# Fitting a helical minibinder to a bacterial Rieske domain

How do you grip a surface made largely of loops, where lysines and polar backbone groups sit beside leucine and proline? A binder has to pay for the water it displaces from the polar groups while also fitting the nonpolar ones. That is the problem posed by this site on a bacterial Rieske domain-containing protein.

Target sequence: MKVVLCNTEDIDVGEKKIIQIEGSNVVIFNINGDYYCISDVCSHDGGSISDGETDGYTIKCPRHGAKFDVRDGKAKSLPATRGIPCYSIEIVGGELIIDI

Starting minibinder, 93 residues: NNQKEHESKEFKELRKFLIKLLKKVLKYRKRKGLKEDEEMDEIISNTIEMLENAEASLDSIEATPEAMAENGLWEGVPKKDRKRLLKMIKKAQ

All structures and outcomes here are model predictions, not experimental results.

At the start, binder helix 2 lies along the target loop running from A75 to T81. Helix 3 meets target H64, P79 and T81, and binder E55, in the loop between these helices, reaches target K67. Each step makes one mutation in the template, meaning the best binder so far, and is judged against it.

## 1. N to D at position 46

Predicted binding is weaker with N to D at position 46. On helix 2, N46 hydrogen-bonds to the backbone of target K76, whereas aspartate rests against that lysine and forms a salt bridge. The backbone bond, which an amide can donate and a carboxylate cannot, seems to be worth more than the new charge pair.

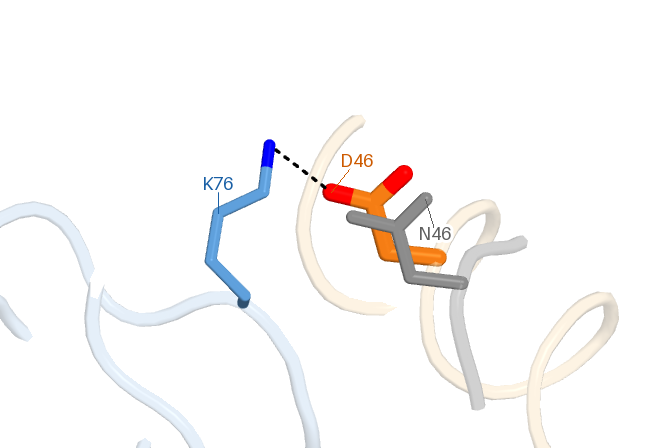
N to D at position 46, with the old side chain in gray, the new one in orange and target K76 in blue. These views use one predicted model apiece and draw its polar contacts as dashes; the discussion ignores those that don't recur across predictions.

## 2. A to G at position 63

Changing A to G at position 63 is expected to reduce affinity. The alanine methyl on helix 3 sits against target P79, which glycine hardly reaches. Losing that nonpolar contact probably matters, and glycine may also loosen the helix.

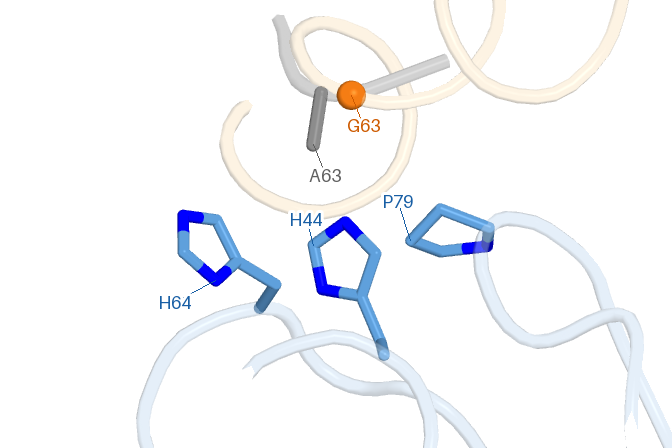
A to G at position 63, beside target H44, H64 and P79.

## 3. S to R at position 60

With S to R at position 60, the modelled interaction gets much weaker. The helix 3 serine hydrogen-bonds to the backbone of target H64, while arginine lies against the histidine without that bond. The lost bond, the bulk or the positive charge could each be responsible.

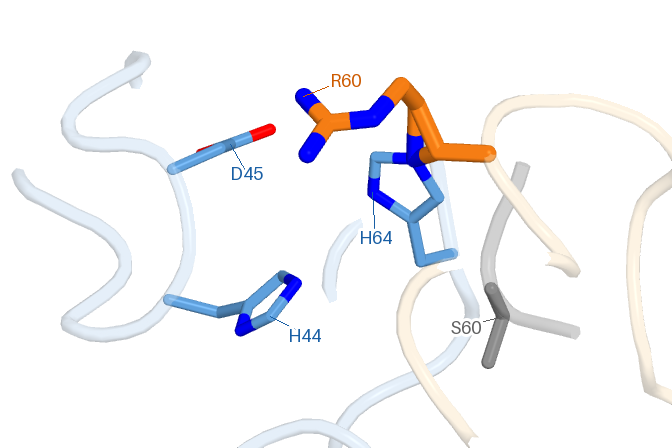
S to R at position 60 near target H44, D45 and H64, with the old binder superimposed on the new pose.

## 4. S to G at position 60

With S to G at position 60, the modelled interaction gets stronger, and this variant becomes the template. Glycine also gives up the hydrogen bond and only grazes target H64 and P79. That bond is therefore dispensable, which points to size or charge as arginine's problem. Having no side chain may let helix 3 settle more comfortably.

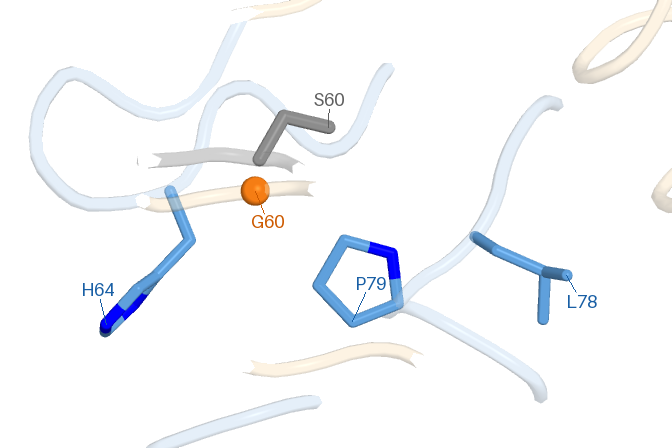
S to G at position 60, with target H64, L78 and P79.

## 5. D to L at position 59

Mutating D to L at position 59 leaves predicted binding about the same, so the template keeps D59. Either residue on helix 3 merely brushes target R63 and H64, probably too lightly for its chemistry to count.

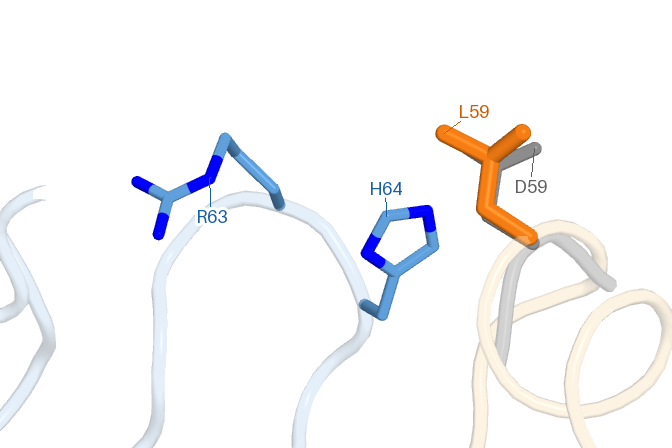
D to L at position 59, next to target R63 and H64.

## 6. T to D at position 47

T to D at position 47 is computed to be highly unfavorable. On helix 2, threonine touches target L78 and hydrogen-bonds to its backbone. The aspartate variant cannot be placed reliably on the target, so its contacts are unknown. A plausible cause is the cost of burying a charge beside leucine.

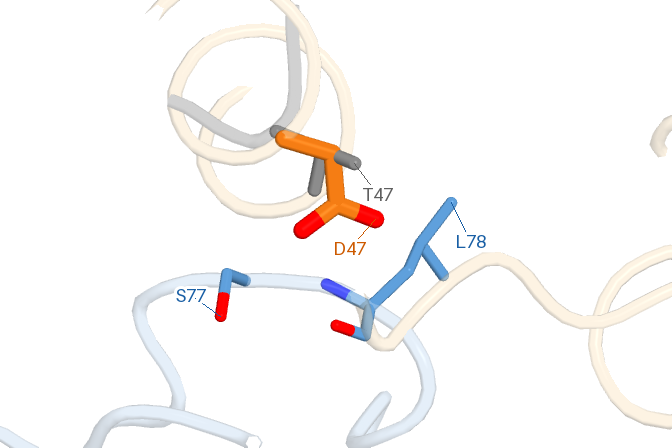
T to D at position 47 near target S77 and L78, with the variant overlaid on the earlier design's pose.

## 7. L to I at position 21

Swapping L to I at position 21 is expected to enhance affinity, and I21 joins G60 in the template. Neither side chain on helix 1 keeps a consistent contact with the target, so the interface does not explain the gain. An effect on the binder's own packing is possible.

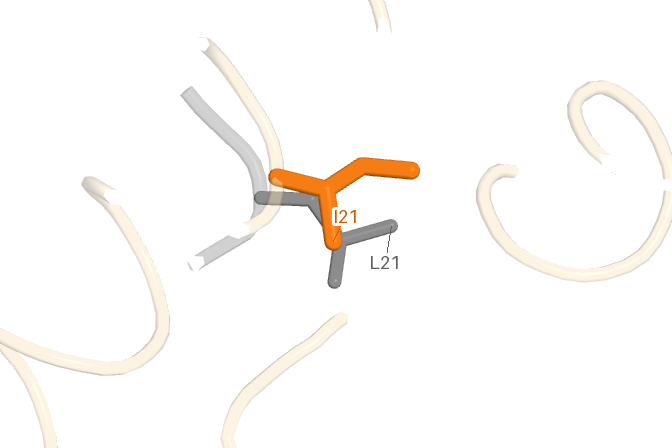
L to I at position 21, with no target residue near enough to show.

## 8. K to D at position 35

Predicted affinity is essentially unchanged by K to D at position 35, and the mutation is not kept. This binder loop position has no lasting target contact with either residue, which fits its indifference to charge reversal.

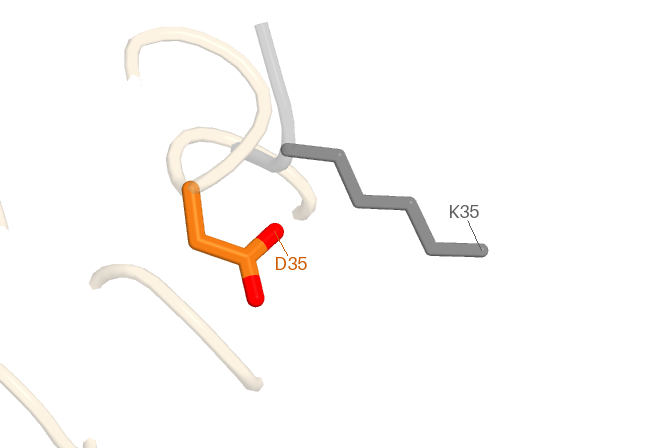
K to D at position 35, with the target too distant to appear.

## 9. G to D at position 60

Predicted binding is much weaker after G to D at position 60. Aspartate only skims target K60, H64, G65 and P79. Elsewhere, binder M50 gains contact with target S77, but binder E42 and I43 lose their hold on target K76, and binder E55 loses its backbone hydrogen bond to target K60. Together with the arginine result, this suggests that larger, charged side chains here disturb the binder's seating.

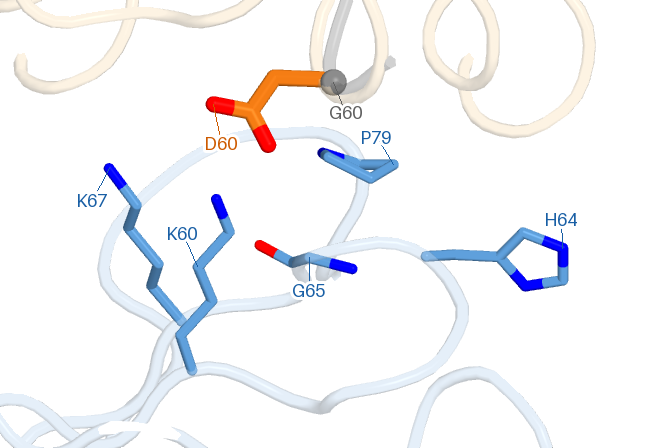
G to D at position 60 near target K60, H64, G65, K67 and P79, with the old binder superimposed on the new pose.

## 10. T to Y at position 47

T to Y at position 47 is computed to be roughly neutral, so T47 stays. Tyrosine drops the backbone hydrogen bond but lies against target S77 and L78. Meanwhile, target L78 gains binder L22 as a neighbor and loses binder T64. Packing may compensate for the bond, and aspartate's trouble here now looks more like charge than size.

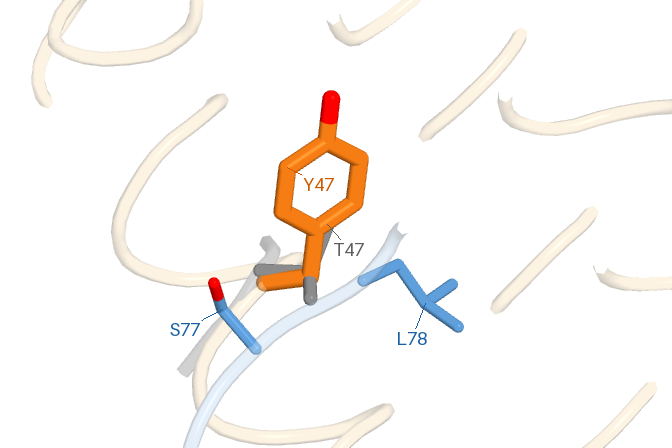
T to Y at position 47, alongside target S77 and L78.

## 11. I to Y at position 43

Changing I to Y at position 43 is expected to reduce affinity sharply. From helix 2, isoleucine nestles among target A75, K76, S77, L78 and T81. Tyrosine trades T81 for A80, adding a hydrogen bond to its backbone.

New contacts appear around target R63, H64 and G65, but binder M40, M50 and E55 lose their contacts with target T81, K67 and K60, respectively. The ring seems to fit only by shifting the wider interface.

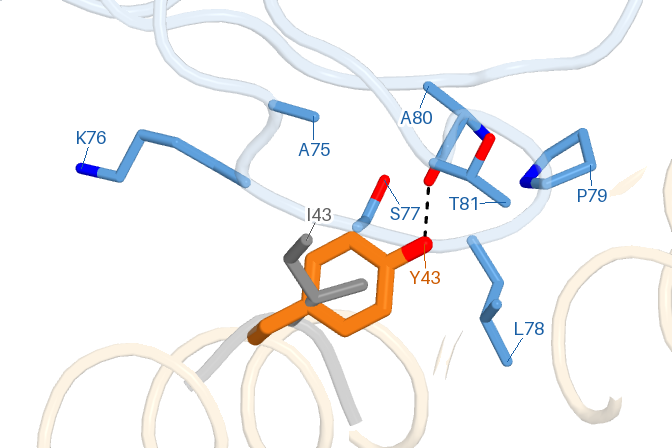
I to Y at position 43, against the target loop from A75 to T81.

## 12. M to F at position 40

The modelled interaction gets weaker with M to F at position 40. Both helix 2 residues touch target T81, but the salt bridge from binder E42 to target K76 disappears, while binder M50 picks up target S77. The rigid ring may adapt less well than flexible methionine.

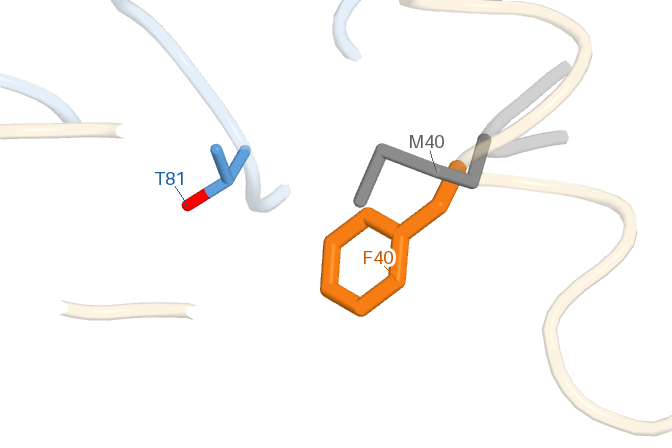
M to F at position 40, beside target T81.

## 13. E to R at position 39

E to R at position 39 is computed to be unfavorable. Arginine keeps this helix 2 position in contact with target K74 and adds hydrogen bonds to the backbone of K74 and A75. However, binder E42 again loses its salt bridge to target K76. That loss, along with extra positive charge near lysines, may outweigh the new bonds.

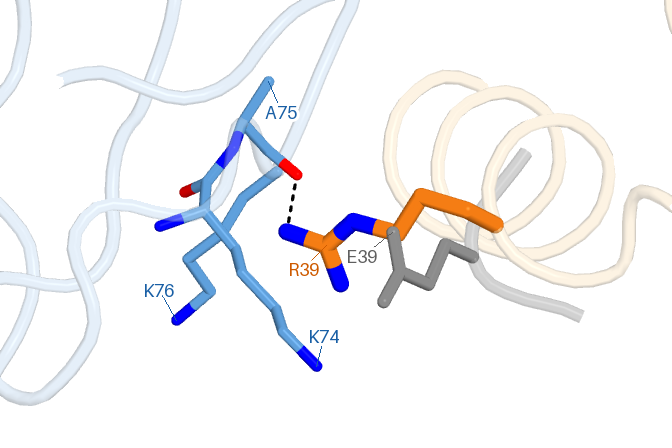
E to R at position 39, with target K74, A75 and K76.

## 14. A to E at position 63

Predicted binding is far weaker with A to E at position 63. Glutamate keeps contact with target P79 and extends to H44 and H64, but forms no salt bridge, so it probably crowds the site or sheds water without compensation. Given the glycine result, a methyl group appears to suit this space.

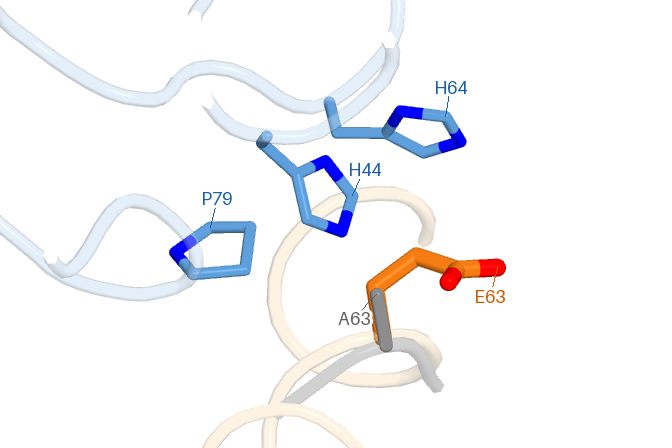
A to E at position 63, near target H44, H64 and P79.

## 15. E to R at position 42

Mutating E to R at position 42 is expected to reduce affinity. The salt bridge from helix 2 to target K76 gives way to a glancing contact between like charges. Binder M50 gains contact with target S77, apparently too little to make up for it.

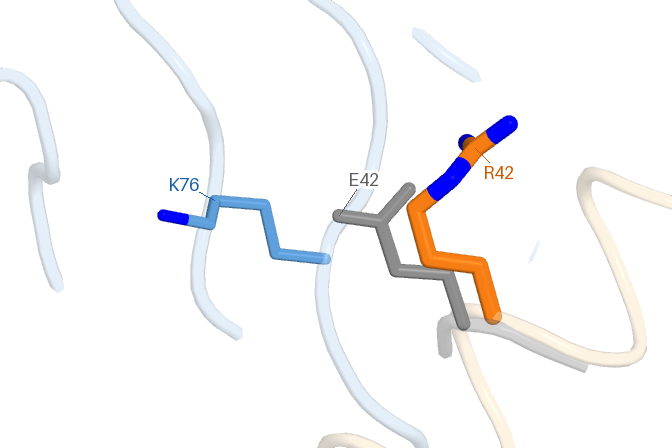
E to R at position 42, next to target K76.

## 16. E to R at position 55

For E to R at position 55, the modelled interaction gets much weaker. The loop glutamate makes a salt bridge with target K67 and a backbone hydrogen bond to target K60. Arginine keeps neither and scarcely meets K60, likely because the lysines repel it.

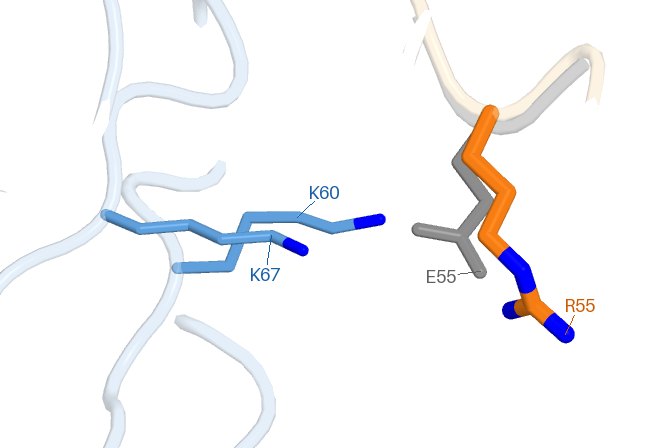
E to R at position 55, with target K60 and K67.

## The final design and what the target wants

The best design overall carries S to G at position 60 and L to I at position 21. Its predicted binding is much stronger than that of the starting binder, and its interface is modelled with confidence.

Final sequence: NNQKEHESKEFKELRKFLIKILKKVLKYRKRKGLKEDEEMDEIISNTIEMLENAEASLDGIEATPEAMAENGLWEGVPKKDRKRLLKMIKKAQ

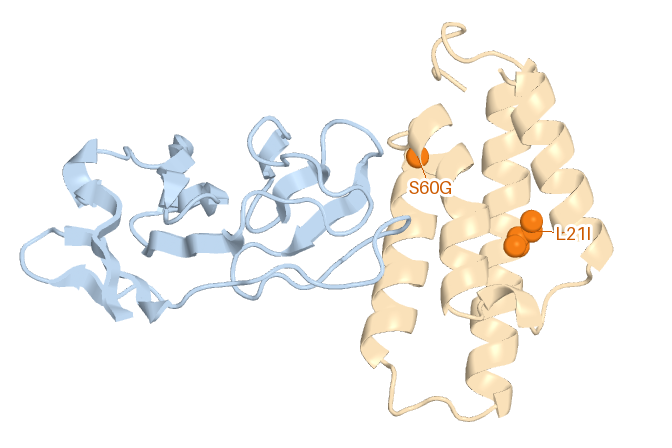
The final complex, with the target in pale blue, the binder in pale orange and the side chains that differ from the start as orange spheres.

Along helix 2, the predictions favor a compact, branched hydrophobe at I43 against the target's A75 to T81 loop, with flexible M40 nearby. They prefer the amide of N46 for the target K76 backbone, and an uncharged residue at position 47, threonine or tyrosine, beside target L78.

On helix 3, they favor small residues facing target H64 and P79: glycine at position 60 and alanine at 63. Binder M50 on helix 2 and T64, A67 and N71 on helix 3 also contribute contacts, though alternatives are untested. Away from the interface, isoleucine is preferred at position 21.

Facing the target's lysines, the predictions favor glutamate at binder positions 39, 42 and especially 55. They argue against arginine at those sites, aromatic rings at 40 and 43, and charged side chains at 47, 60 and 63, even where the mutation adds contacts.